The target was a DUF4326 domain-containing protein from an archaeon, possibly a single domain of it, with this sequence: MSSVVDVHKKDGKTPHFDIYIGRQVRFVDWTWDSKWGNYFYQHLDLYEAHIRGSFKWNDLELLKGKVLGCWCITTDKIEPLKCHGQILMKLVREKFK

The starting design was a 68-residue minibinder: SPEEAAEEAAFARELAPHTIQELQDMIVTISNVMRANAADRSPKMRSKMRSYRRLDRVARRQLRLKQQ

Here is the predicted structure of the unmutated complex.
């Protein structure tokens, strides 16, 4: 089962995650980069359509059982929709029933 | 409006590092979703359609710039 965690530091520490799913962020000496970033912003319907209709659909297997890191929420629930990470969890569950 | 221009500028900054293929995929996605919802005339969908058109316009501009 995949889950989503908030990557903001807590007590000076970055929480554990396996795969970063946010938009690209550059830091002074390192970069978080991800093909899973939401460049459709509030339009989660566009984000879902994009995953379903692109080569990223084939890559959903890579997310199975992983802790997904993004900036928005911490959850293992797929509703209510607030974050594209919930879309990814929904699609993984659908594809790999 | 100034708010719409700011939104478009933000979209352009975020899309600039995307590859030609990534931009093409986004454009196809937006087109397909707009087509699928063309019959929905509700105010909520009309508002979404305006926002989709803005994103489409910016993505197509970025694609043109990369193809020069």
């Amino acid at each position: 089962m995949s889950s989503v965690v908030d990557v903001h530091k807590k007590d000076g520490k970055t929480p554990h995650f396996d795969i970063y799913i946010g938009r690209q962020v550059r830091f002074v000496d390192w970069t978080w980069d991800s093909k899973w970033g939401n460049y459709f912003y509030q339009h989660l319907d566009l984000y879902e359509a994009h995953i379903r209709g692109s080569f990223k659909w084939n890559d959903l297997e890579l997310l199975k059982g992983k802790v997904l890191g993004c900036w928005c929420i911490t959850t293992d629930k797929i509703e209510p929709l607030k974050c594209h990470g919930q879309i990814l969890m929904k699609l993984v569950r659908e594809k790999f029933k | 409006s100034p708010e719409e221009a700011a939104e478009e500028a933000a979209f352009a900054r975020e899309l600039a590092p995307h590859t030609i293929q990534e931009l093409q995929d986004m454009i196809v996605t937006i087109s397909n979703v707009m087509r699928a919802n063309a019959a929905d005339r509700s105010p909520k969908m009309r508002s979404k359609m305006r926002s989709y058109r803005r994103l489409d316009r910016v993505a197509r501009r970025q694609l043109r710039l990369k193809q020069q």

The site on the target combined loop residues (Arg23 and the largely aromatic stretch from Asn38 to His43) with helical ones (Asp45, Leu46, Ala49 and His50). The binder met it with three helices and a loop. Every structure and every statement about binding below comes from computation, not measurement. Each variant carried one binder mutation and was compared with the template, the best design up to that point.

Y52H, in helix 3, was predicted to be damaging. Like the tyrosine, histidine lay against target His43 and Leu46 and hydrogen-bonded to Asp45, so the contacts did not explain the loss.

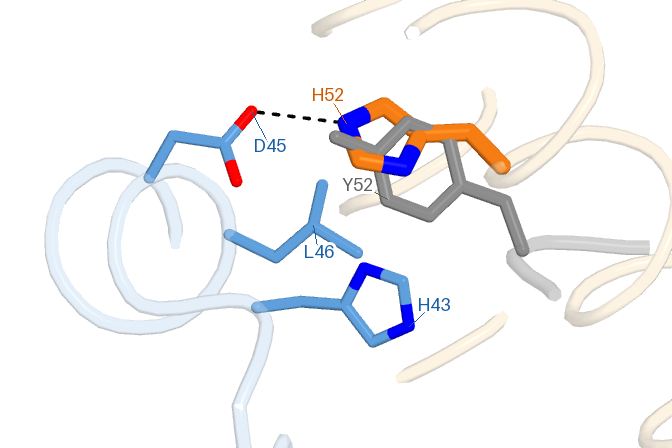
Y52H beside target His43, Asp45 and Leu46, with the old side chain gray, the new one orange and target residues blue. The close-ups each come from a single predicted structure, whose polar contacts are dashed; only those that persist from model to model count as bonds in the text.

L55F, in the same helix, gave a poorer predicted binder. Leucine had rested on target Phe40, whereas the ring met His43. Binder Tyr52 lost His43, and binder Thr29 traded target Leu46 for a hydrogen bond to His50, suggesting that the extra bulk disturbed its neighbours.

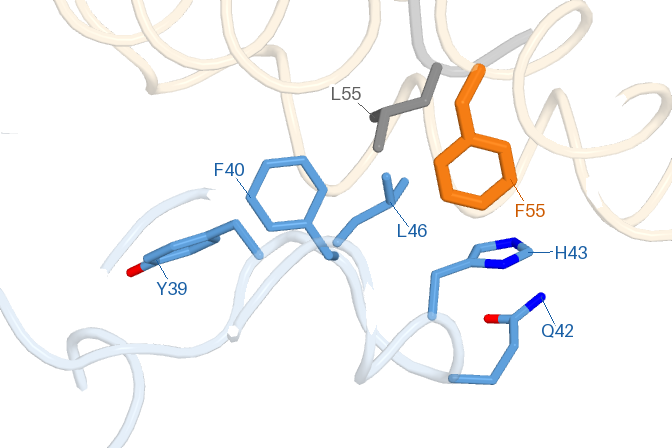
L55F with target Phe40, His43 and Leu46.

E14Y, in helix 1, brought a predicted gain and became the template. Tyrosine gave up the glutamate's salt bridge to target Arg23, stayed against Tyr39 and Tyr41, and hydrogen-bonded to the Tyr41 backbone. Binder His18 and Asp25 also gained hydrogen bonds to target Tyr39, so the benefit may have come from a better seating of the whole loop.

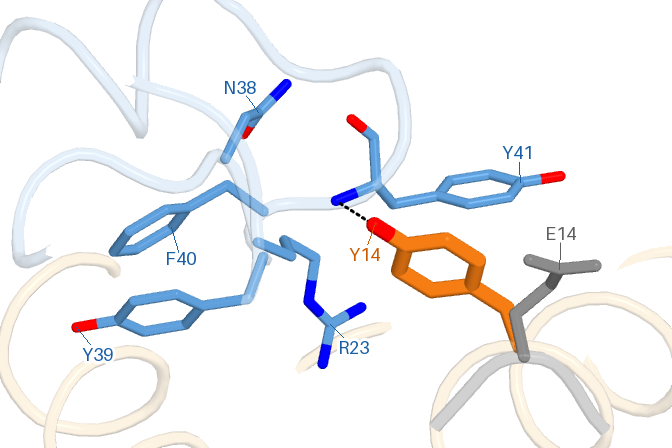
E14Y with target Arg23, Tyr39 and Tyr41, the old binder laid onto the new pose.

With S51P, computed binding went down. Serine had only grazed target His43, proline made no lasting contact, and binder Phe11 lost target Tyr41. Proline lacks a backbone NH and may have distorted helix 3.

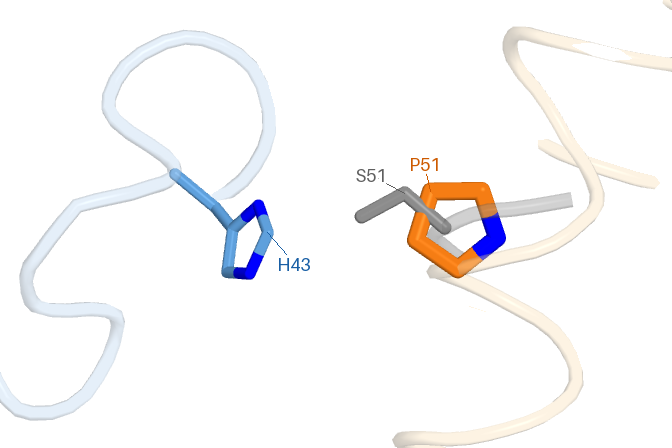
S51P near target His43.

M26K, in helix 2, caused a large predicted loss. Methionine had lain against target Phe40, and with lysine the binder could not be placed reliably. Burying a charge against that ring was probably too costly.

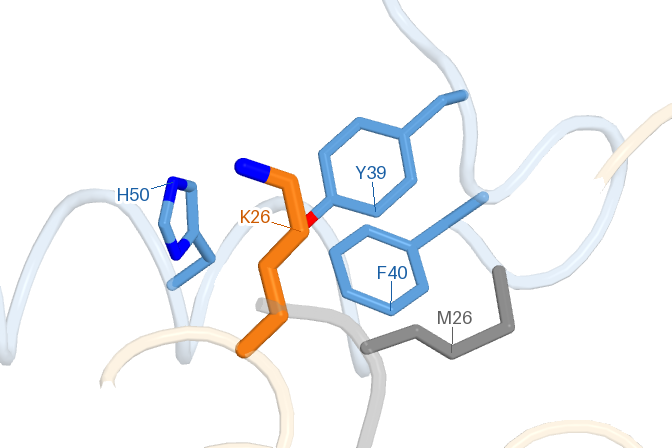
M26K with target Tyr39, Phe40 and His50.

L55F, now on the Tyr14 template, again lowered computed binding. Where leucine had brushed target His43 and Leu46, phenylalanine pressed against both and against Phe40. However, the hydrogen bonds from binder Tyr14, His18 and Asp25 to the target loop disappeared, so the closer local fit apparently had a price elsewhere.

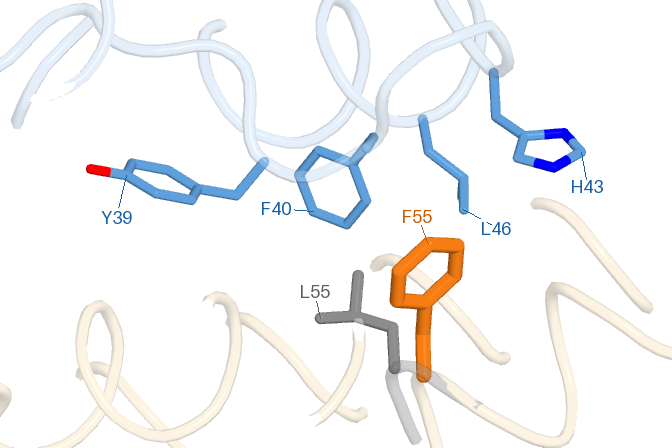
L55F with target Phe40, His43 and Leu46, the old binder laid onto the new pose.

Y14H was a poorer predicted binder. Histidine touched target Arg23 and Tyr39 but let go of Tyr41, including its backbone. Binder His18 and Asp25 lost their bonds to target Tyr39, as though the loop had slipped from its seat.

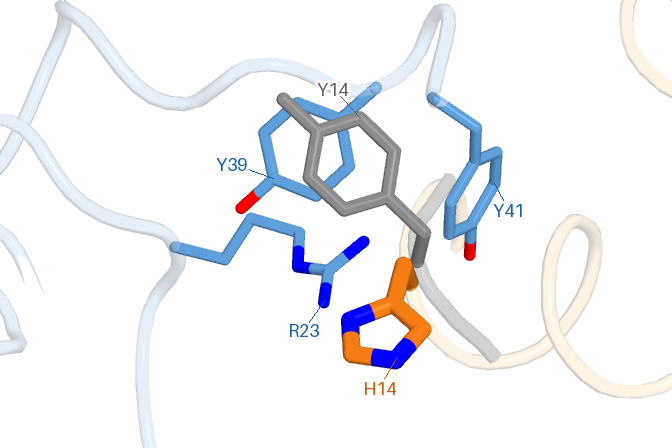
Y14H with target Arg23, Tyr39 and Tyr41, the old binder laid onto the new pose.

V33A, in helix 2, was predicted to be severely damaging. Valine had covered target Leu46, which alanine hardly reached. Farther away, binder Tyr14 lost target Tyr41 and binder His18 lost its backbone bond. This small hydrophobic contact seemed to steady the whole pose.

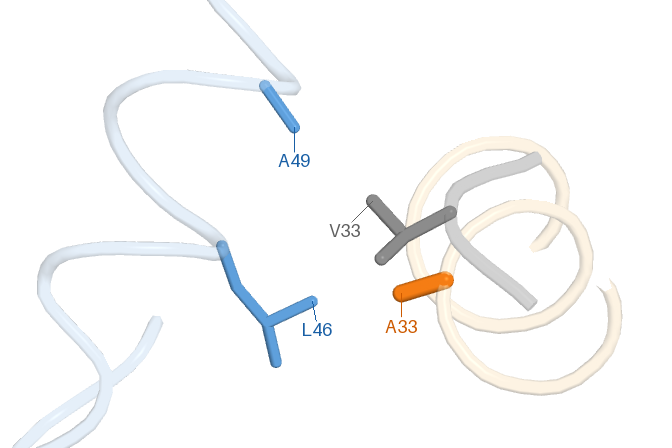
V33A with target Leu46 and Ala49.

Computed binding went up with F11E, in helix 1, which joined Tyr14 in the template. Glutamate kept the phenylalanine's contact with target Tyr41 and added a hydrogen bond to His43, a natural partner for a carboxylate. Binder Tyr14 gained contact with target Arg23, and binder Glu22 replaced Asp25 in bonding to target Tyr39, so the His43 bond may not have been the only cause.

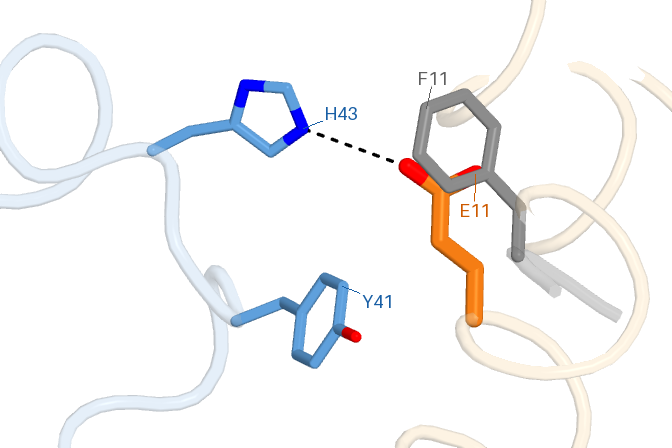
F11E with target Tyr41 and His43.

On this template, L55F was predicted to be tolerated. Leucine touched only target His43, while phenylalanine also reached Phe40, Tyr41 and Leu46. Nothing was lost elsewhere this time, yet the broader contact brought no advantage.

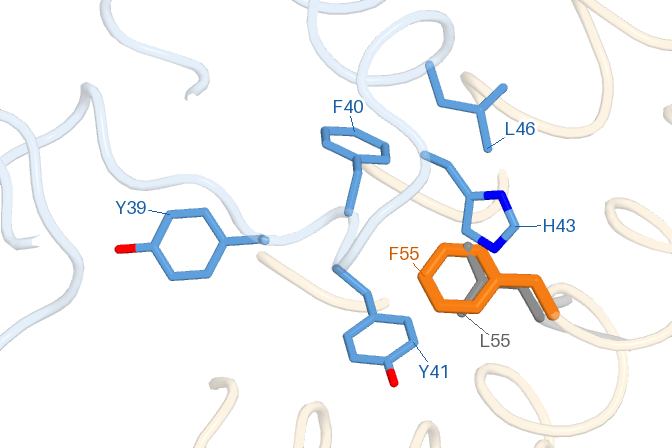
L55F with target Phe40, Tyr41, His43 and Leu46.

M26W left computed binding about level. Tryptophan kept the methionine's contacts with target Tyr39 and Phe40, extended to His43 and Leu46, and hydrogen-bonded to the Tyr39 backbone. The pose shifted, and binder Glu11 lost target Tyr41 and His43 while binder His18 and Tyr14 picked them up. Gains and losses seemed to cancel.

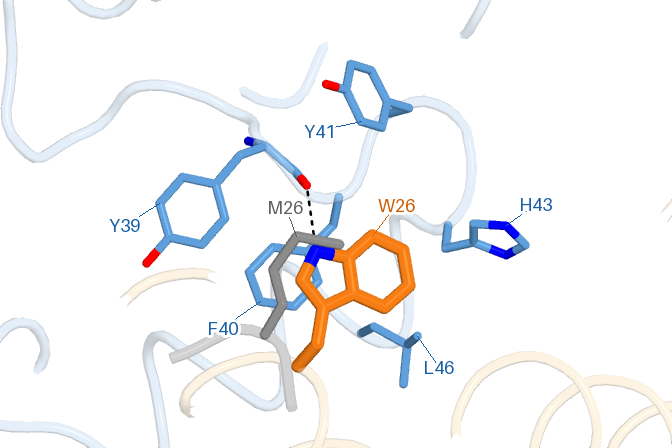
M26W with target Tyr39, Phe40, His43 and Leu46.

H18Y, in the loop after helix 1, produced a much poorer predicted binder. Tyrosine preserved the histidine's contact and backbone bond with target Tyr39 and also reached Arg23. But binder Glu11 and Glu22 lost their bonds to target His43 and Tyr39, respectively. The longer ring may have wedged the surfaces apart, though these changes hardly explained so large a loss.

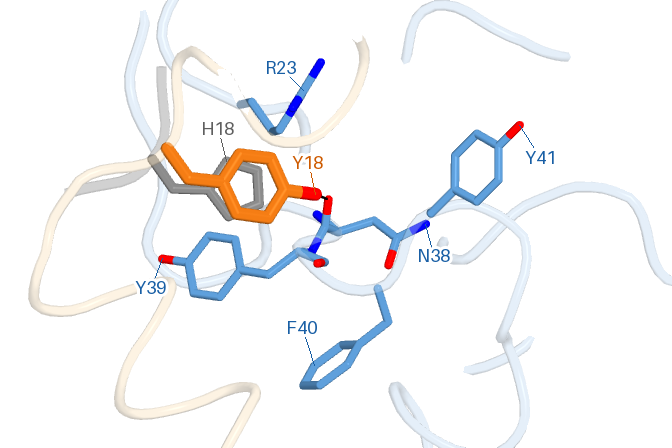
H18Y with target Arg23, Asn38 and Tyr39.

I30V, in helix 2, was predicted to be neutral. Valine sat against target Leu46, which isoleucine had only skimmed. Binder Glu22 gained a salt bridge to target Arg23 while binder Tyr14 lost Arg23 and Asn38, apparently an even exchange.

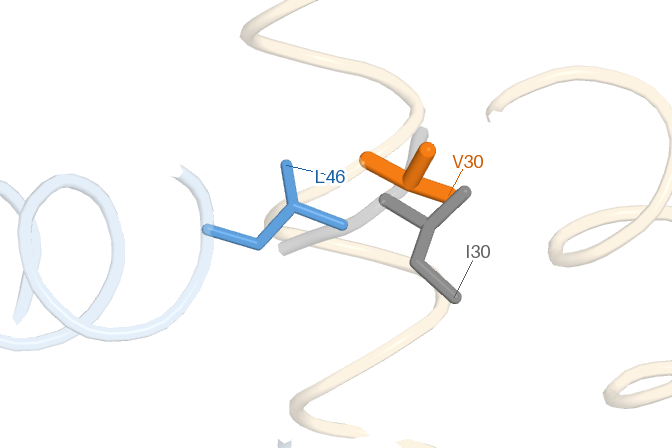
I30V beside target Leu46.

Y14W was also predicted to be tolerated. Tryptophan retained the contacts with target Arg23 and Tyr41 and the bond from its own backbone to Arg23. Only the tyrosine's hydrogen bond to the target Asn38 backbone went, and it seemed dispensable.

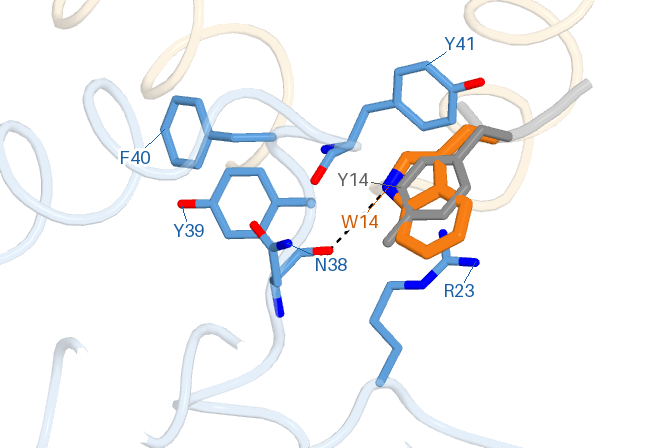
Y14W with target Arg23, Asn38 and Tyr41.

With E22L, in helix 2, computed binding scarcely moved. Leucine remained against target Tyr39 without the glutamate's hydrogen bond, and binder Tyr14 gained contact with that ring. Nonpolar contact could apparently stand in for the bond.

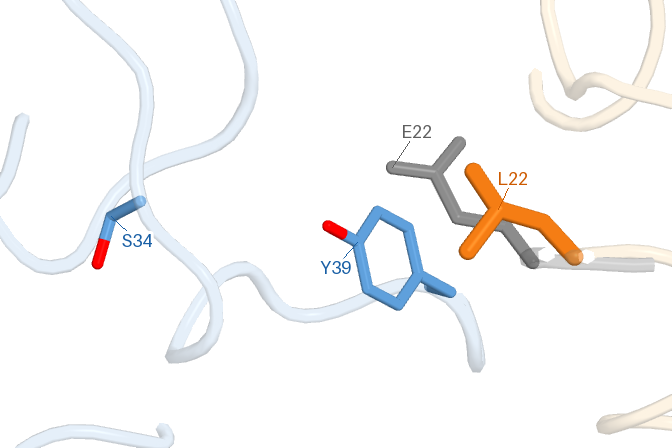
E22L with target Ser34 and Tyr39.

T29M led to a large predicted loss. Threonine, in helix 2, had nestled among target Phe40, Ala49 and His50, hydrogen-bonding to the histidine. With methionine, no dependable binding pose emerged. The longer side chain probably did not fit, and it had no hydroxyl to offer.

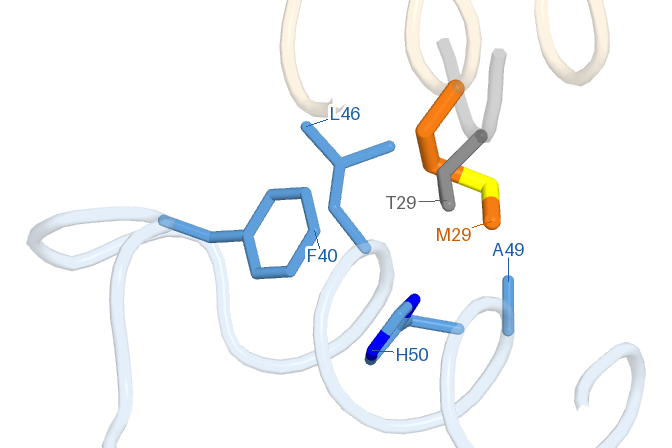
T29M with target Phe40, Ala49 and His50.

L55W was predicted to be damaging. Tryptophan kept the leucine's contact with target His43, hydrogen-bonded to it and reached Tyr41. Binder Glu11 lost both of those partners, suggesting that the indole competed with it for the same patch.

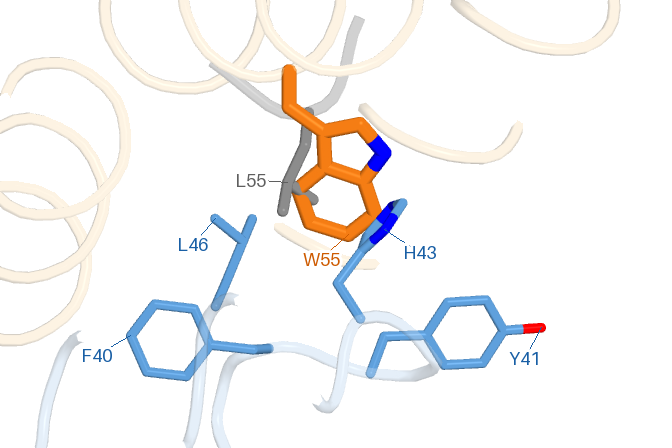
L55W with target Phe40, Tyr41 and His43.

Y14A made little difference to computed binding. Alanine still touched target Tyr41 but lost the tyrosine's links to Arg23 and Asn38. Binder Glu22 formed a salt bridge to target Arg23, and binder Asp25 took over its bond to target Tyr39. With Glu11 present, the ring was apparently unnecessary, perhaps because these neighbours compensated.

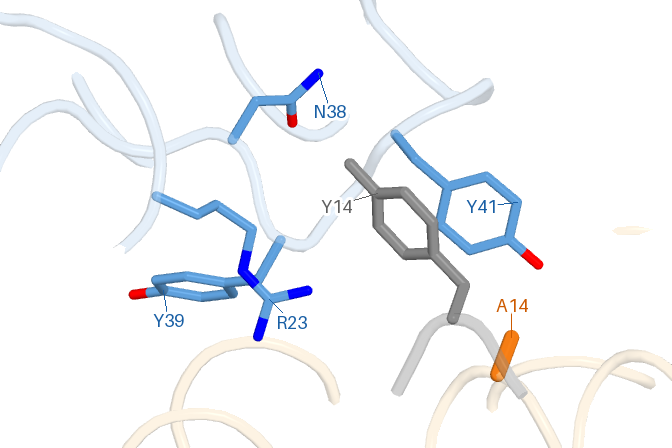
Y14A with target Arg23, Asn38, Tyr39 and Tyr41.

E22I was predicted to be advantageous and was carried forward. Isoleucine lay against target Tyr39 without the glutamate's hydrogen bond, and binder Tyr14 gained contact with the same ring. Leucine had made the same contacts without a gain, so they did not explain the difference. Isoleucine's branching near the backbone may simply have fitted better.

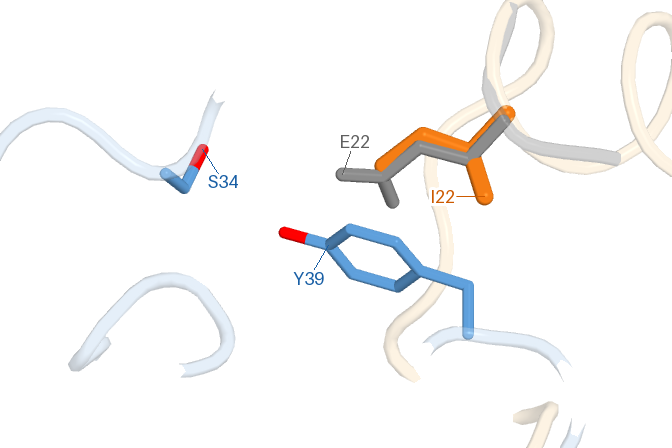
E22I with target Ser34 and Tyr39.

The best design overall combined F11E, E14Y and E22I. It was a far better predicted binder than the starting design, with a confidently modelled interface, and had this sequence: SPEEAAEEAAEARYLAPHTIQILQDMIVTISNVMRANAADRSPKMRSKMRSYRRLDRVARRQLRLKQQ

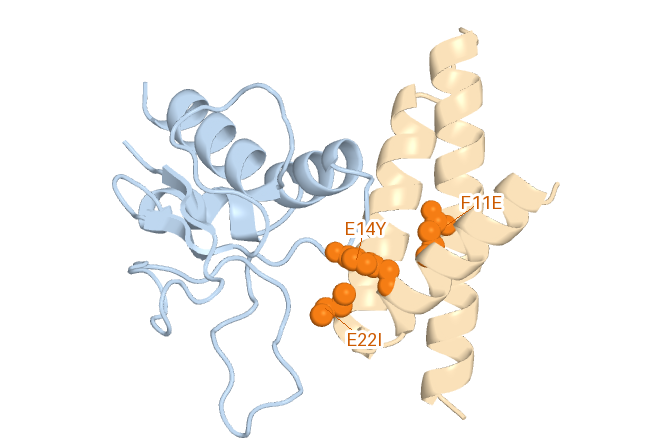
The whole final complex, with the target pale blue, the binder pale orange and side chains that differ from the start as orange spheres.

For this target, the predictions favored a closely fitted helix 2: small, hydroxyl-bearing Thr29 against target Phe40, Ala49 and His50, Val33 covering target Leu46, and a hydrophobic residue at 26 against target Tyr39 and Phe40. Along the target loop, they favored binder Glu11 for Tyr41 and His43, binder His18 for the Tyr39 backbone, and binder Ile22 for the Tyr39 ring. Tyrosine served well at binder position 14, although tryptophan and alanine did about as well once Glu11 was present. In helix 3, the preference was for Tyr52 against target Asp45 and Leu46, and nothing tried improved on Leu55.

The predictions weighed most heavily against lysine at binder position 26, methionine at 29, alanine at 33 and tyrosine at 18. They also disfavored histidine at 14 or 52, proline at 51 and, in most cases, aromatic bulk at 55, where added contacts tended to cost others across the interface.